Minibinder mutations against holo-[acyl-carrier-protein] synthase

The target was holo-[acyl-carrier-protein] synthase from Tissierellia bacterium.

Target sequence: MNIGVDLCHIPRVARLIERRPSFLSRFFTDQEQACFQGAQTVAAHFALKEAFAKALGTGVVGFDLIEVEVLRRDSGAPYILVHGRAKARLNEQGYEDILCSMSHEKDYAIGMVVLK

Starting binder sequence: SMRILSAKIEEEAKNEYRLTFRIRLPDGKELTLTLDLEPDPSGRQVVVRVEFRGGPPSEELKRVARHLAKLAARALDQL

All complexes were modeled, and all binding outcomes are predictions from those models rather than measurements.

Candidate 1 carried I4V in the binder's first strand, where Ile4 packed against target Val5 and Leu7 and made a backbone hydrogen bond to target Lys54. Scored against the target, it showed no real change in predicted affinity. Val4 lacked the hydrogen bond but kept both hydrophobic contacts, so a smaller branched side chain seemed sufficient. The starting design remained the current lead.

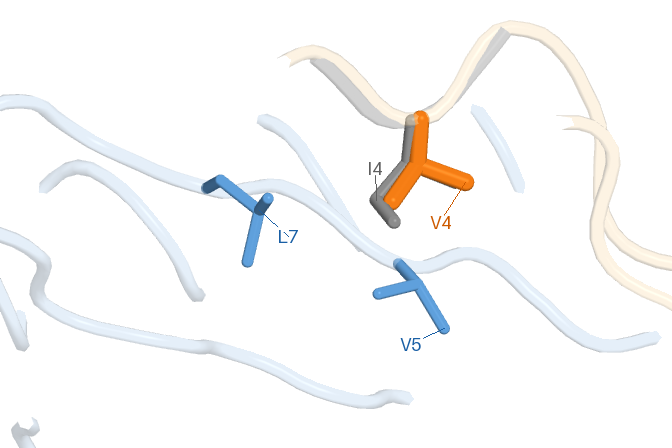
I4V beside target Val5 and Leu7, with the old side chain gray, the new one orange and target residues blue. Only one of the repeated predictions is pictured each time, with dashes for its possible hydrogen bonds; the text counts only contacts that most of the models share.

Candidate 2 carried L71I in the binder's helix. Leu71 lay against target Ser101, Met102, Ile110 and Met112, with a backbone hydrogen bond to Ser101. Given L71I, the model expected improved binding. Ile71 lost that bond but kept the packing and added target Ser103, while binder His67 gained packing on Ser103 and binder Leu68 on target Ile110. Branching nearer the backbone probably seated the helix more snugly on the target's strands. This became the current lead.

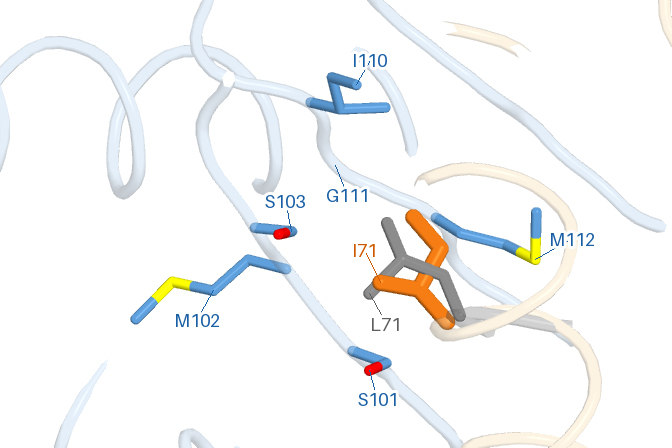
L71I with target Ser101, Met102, Ser103, Ile110, Gly111 and Met112.

Candidate 3 carried S1D at the binder's N-terminus, where Ser1 rested on target Tyr108. Predicted affinity was similar to that of the current lead. Asp1 left Tyr108 for target His9 and formed a salt bridge with target Arg12, while binder Arg74 stopped packing on target Ser101. A charge pair at a flexible chain end may barely repay the cost of shedding water. The mutation was not kept.

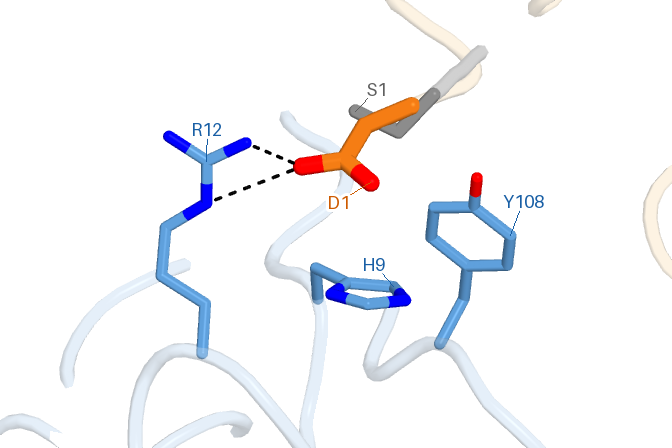
S1D with target His9, Arg12 and Tyr108.

Candidate 4 carried L79V at the binder's C-terminus, where Leu79 touched target Met1, Leu99 and Lys116. Computed affinity was essentially unchanged. Val79 no longer reached Lys116 but held the two hydrophobic partners, suggesting that the lysine contact contributed little. Leu79 was retained.

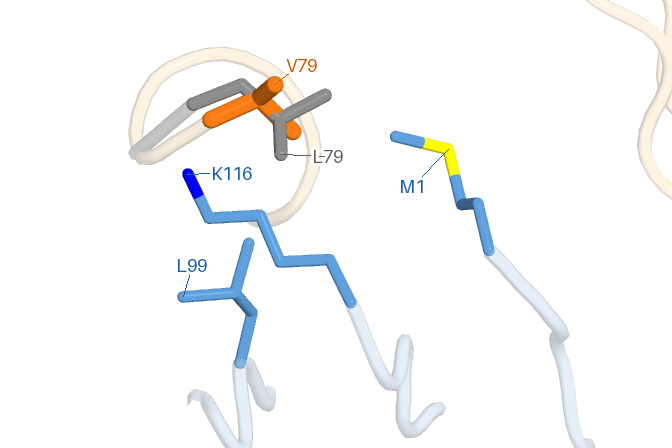
L79V with target Met1, Leu99 and Lys116.

Candidate 5 combined R63Y and R74Y in the helix. Binder Arg63 packed on and formed a salt bridge with target Glu105, close to the like charge of target Lys106. Binder Arg74 packed on and hydrogen-bonded to target Ser101, and also bonded to the Met102 backbone. The model expected diminished binding from the pair. Tyr63 lay against Glu105 and Lys106 without a salt bridge, and Tyr74 only grazed Ser101. Binder Ile71 gained a backbone bond to Ser101, but binder His67 lost packing on target Ser103 and Ile110. Trading polar interactions for rings may have been costly at either position. Both mutations were dropped.

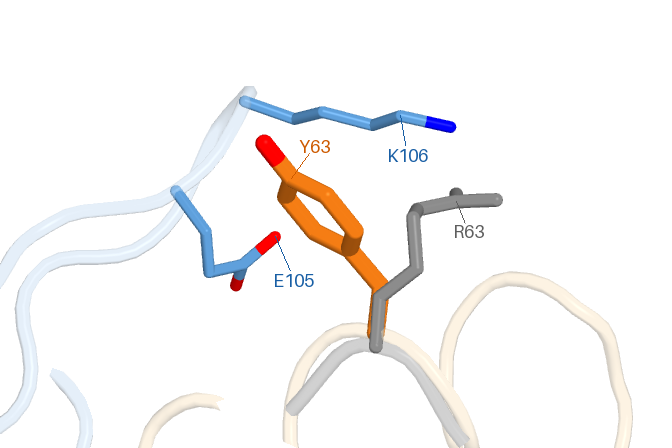
R63Y with target Glu105 and Lys106.

Candidate 6 combined K8R and R74W. Lys8, in the binder's first strand, just brushed target Ile3, while Arg74 hydrogen-bonded to target Ser101 and Met102. Predicted affinity came out lower than the current lead's. Arg8 remained as marginal as the lysine, and Trp74 made only faint contact with Ser101 and Met102, although binder Ile71 again bonded to Ser101 through its backbone. The lost hydrogen bonds at position 74 were the likelier cause, but neither mutation was tested alone. Neither was kept.

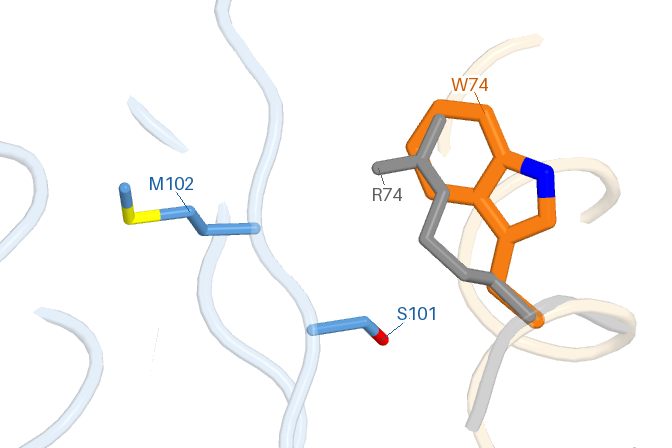
R74W with target Ser101 and Met102.

Candidate 7 revisited I4V, now alongside Ile71. Binder Ile4 still contacted target Val5 and Leu7 and bonded to target Lys54. Scoring against the target predicted no appreciable change in affinity. This time Val4 preserved all of these interactions, and binder Lys70 gained a hydrogen bond to target Ser103. Valine again appeared to cover the hydrophobic patch about as well as isoleucine. The current lead stood.

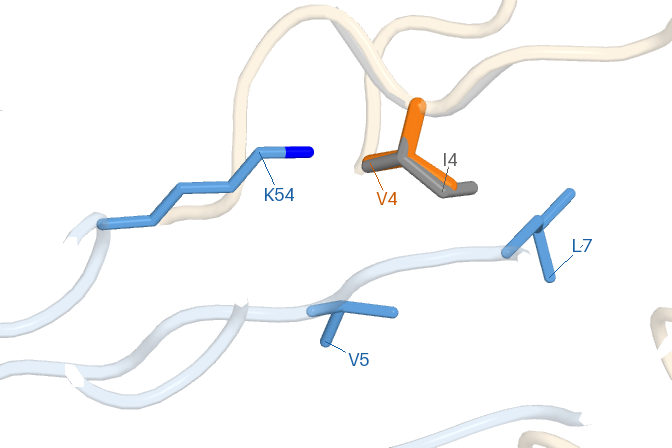
I4V with target Val5, Leu7 and Lys54.

Candidate 8 carried R74S, replacing the binder arginine that lay on target Ser101 and hydrogen-bonded to both it and the Met102 backbone. With this mutation, the model expected binding to be about the same. Ser74 kept only the bond to Ser101, and binder Arg63 lost its packing on target Glu105. Arginine's length and charge therefore seemed dispensable, provided a polar group still met Ser101. The mutation was not carried forward.

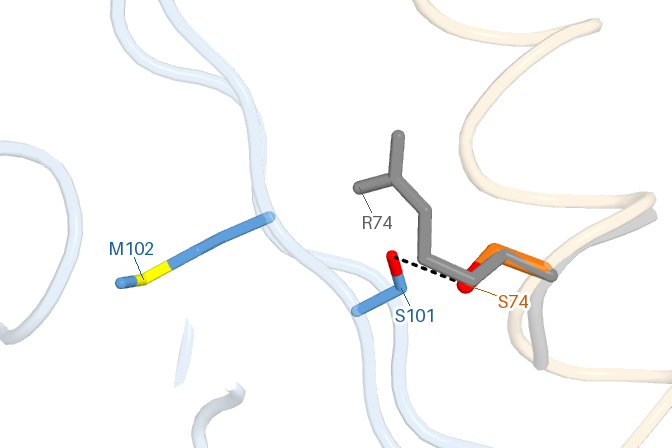
R74S with target Ser101 and Met102.

Candidate 9 combined E60F and L76V, toward opposite ends of the helix. Binder Glu60 barely reached target Tyr108, and binder Leu76 barely reached target Val114. Relative to the current lead, computed affinity was lower. Phe60 packed on Tyr108, and Val76 had no stable target contact. Binder His67 gained a bond to the target His104 backbone, but binder Ser1 and Met2 both lost Tyr108, including Met2's backbone hydrogen bond. The new ring may have displaced the N-terminus, though a cost from L76V could not be excluded. Both were discarded.

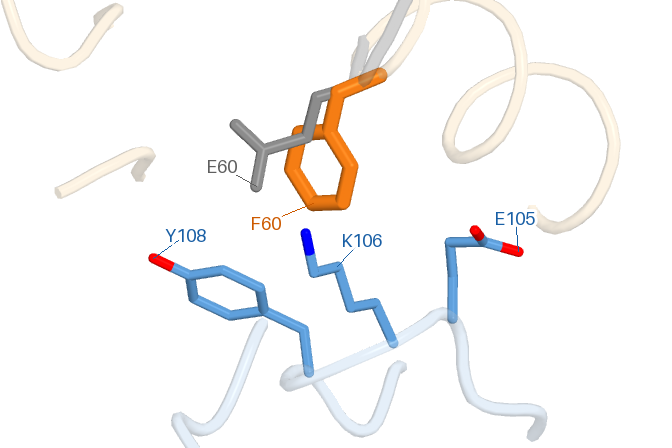
E60F with target Glu105, Lys106 and Tyr108.

Candidate 10 combined Q78M and L79F. Binder Gln78 packed on target Leu99 and hydrogen-bonded to the Cys100 backbone, while binder Leu79 touched target Met1, Leu99 and Lys116. The pair gave a predicted loss in affinity. Met78 kept Leu99 but lost the hydrogen bond. Phe79 retained the leucine's partners and added target Val114, which binder Leu76 now also packed against. The extra packing may not have offset the missing bond, or the ring may have fitted poorly. The current lead was unchanged.

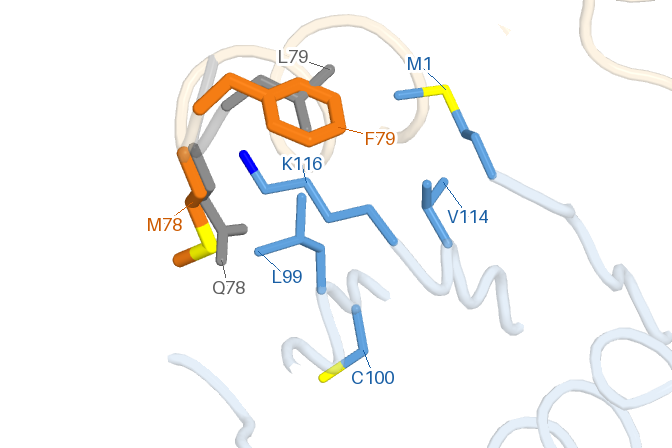
L79F and Q78M with target Met1, Leu99, Cys100, Val114 and Lys116.

Candidate 11 carried M2W in the binder's N-terminal loop. Met2 packed against target Leu7 and Tyr108 and made a backbone hydrogen bond to Tyr108. Given M2W, modeled binding was diminished. Trp2 kept only the packing on Tyr108. Binder Ser1 also lost Tyr108, binder Ile4 lost its bond to target Lys54, and binder Val64 lost target Leu7. The rigid indole probably could not fit where flexible methionine had, and unsettled its neighbors. Met2 stayed.

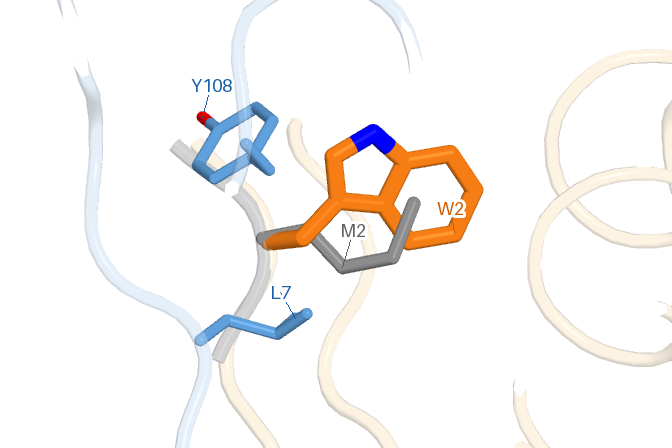
M2W with target Leu7 and Tyr108.

Candidate 12 combined I4W and L79I. Binder Ile4 contacted target Val5, Leu7 and Lys54, and binder Leu79 contacted target Met1, Leu99 and Lys116. Predicted affinity fell below the current lead's. Ile79 kept the same partners, whereas Trp4 held only Leu7. Binder Leu68 picked up target Val5, but binder Ser1 lost target Tyr108, and binder Met2 lost both Leu7 and its bond to Tyr108. This pointed to crowding by the tryptophan, although it was not tested alone. Neither mutation was adopted.

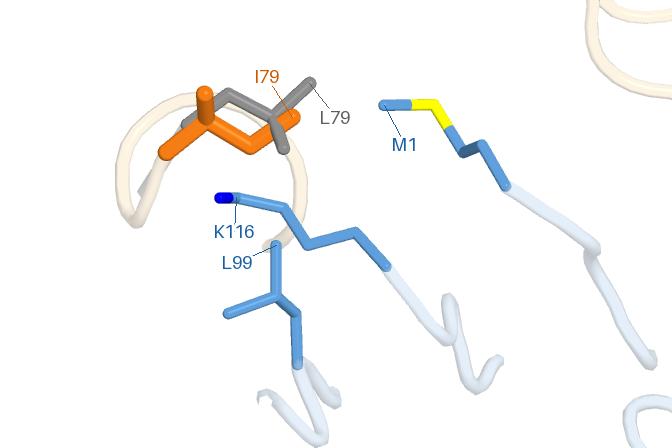
L79I with target Met1, Leu99 and Lys116.

Candidate 13 combined R74E and A75V in the helix. Binder Arg74 hydrogen-bonded to target Ser101 and Met102, and binder Ala75 only skimmed target Leu99 and Ser101. Scored against the target, the pair gave a predicted gain in affinity. Glu74 kept a bond to Ser101, and Val75 packed against target Leu99, Cys100, Ser101, Met112 and Val114. Binder Glu60 and Val64 gained packing on target Tyr108, and Val64 also on target Glu105, while binder Tyr17 lost target Met1 and binder Arg63 lost packing on Glu105. Valine plausibly filled a largely hydrophobic hollow that alanine had left open, though its effect was not separated from glutamate's. Both mutations entered the current lead.

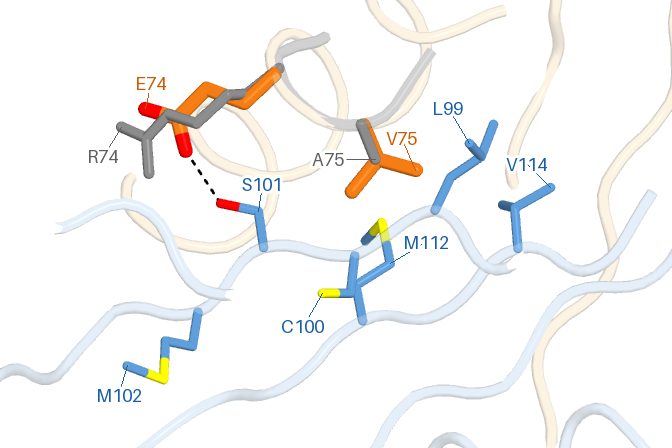
A75V and R74E with target Leu99, Cys100, Ser101, Met102, Met112 and Val114.

Candidate 14 carried K8V in the first strand, where binder Lys8 made only glancing contact with target Ile3. The model expected binding to be practically unaltered. Val8 hardly touched Ile3 either, consistent with a side chain lying mostly outside the interface. Lys8 was retained.

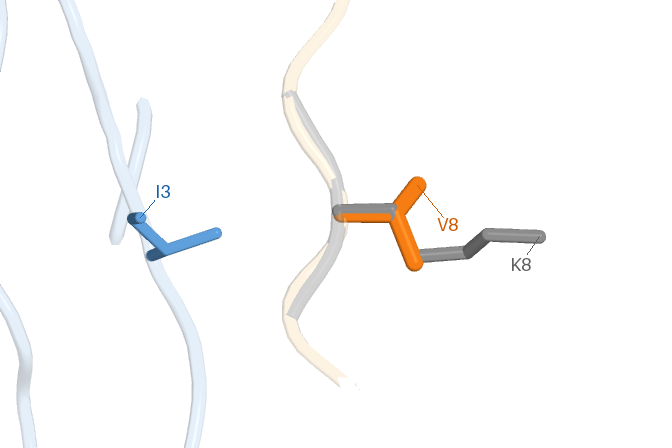
K8V with target Ile3.

Candidate 15 carried A72Y in the helix, where binder Ala72 sat against target Met112. Computed affinity was lower than the current lead's. Tyr72 still touched Met112, but binder Phe21 lost that residue and binder Val75 lost target Leu99. The site probably had too little room for a ring, which disturbed the surrounding packing. The mutation was dropped.

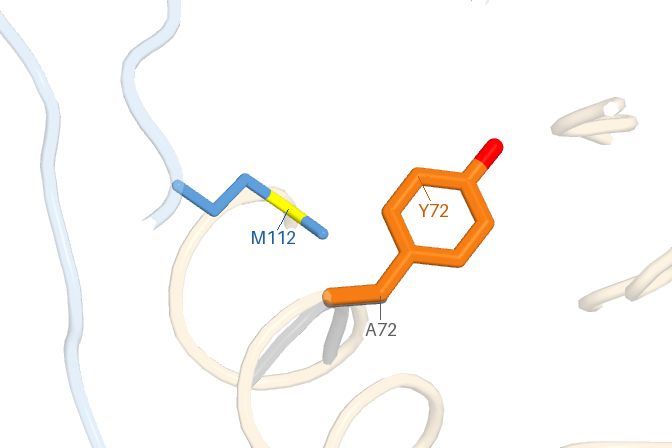
A72Y with target Met112.

Candidate 16 carried S1V. In the current lead, binder Ser1 rested on target His9 and Tyr108. Predicted affinity showed no meaningful change. Val1 touched the same two residues, and its nonpolar surface apparently added little at the chain end. Ser1 was kept.

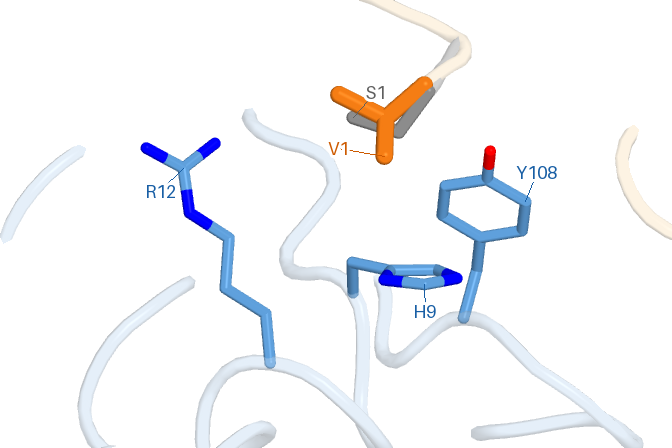
S1V with target His9, Arg12 and Tyr108.

The best design overall was candidate 13, carrying L71I, R74E and A75V. Its modeled interface was confident, and it was predicted to bind far better than the starting design.

Final binder sequence: SMRILSAKIEEEAKNEYRLTFRIRLPDGKELTLTLDLEPDPSGRQVVVRVEFRGGPPSEELKRVARHLAKIAAEVLDQL

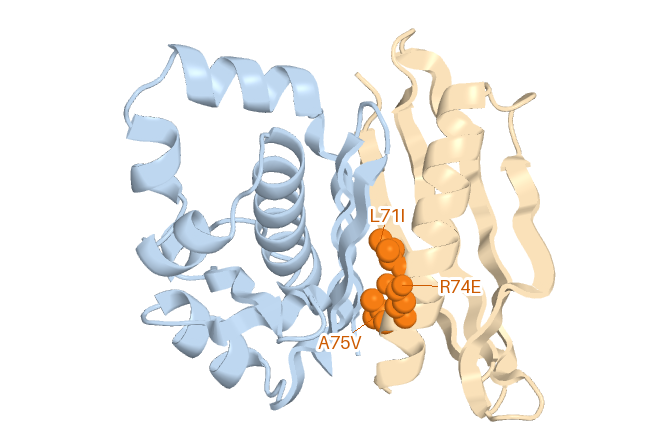
The whole final complex, with the target pale blue, the binder pale orange and side chains that differ from the start as orange spheres.

The predictions favored compact hydrophobic side chains against the target's strands. Binder Ile71 and Val75 covered the surface around target Leu99, Ser101, Ile110, Met112 and Val114, with a small Ala72 beside them. Flexible Met2 and a branched isoleucine or valine at binder position 4 suited target Val5, Leu7 and Tyr108, while binder Ile9, Leu19 and Phe21, never varied, covered target Ile3, Val5 and Met112.

Along the polar edge, the favored designs kept binder Arg63 paired with target Glu105, His67 bonded to target Ser103, and Gln78 bonded to the target Cys100 backbone. At binder position 74, arginine, serine and glutamate each supplied a hydrogen bond to target Ser101. Binder positions 1 and 8 tolerated substitution, as did position 79 with valine.

The predictions argued mainly against added bulk. Every candidate that introduced an aromatic ring was predicted to bind less well, most clearly at binder positions 2 and 72, where the ring was the only change. The models favored filling small gaps while leaving neighboring packing and hydrogen bonds to the target largely in place.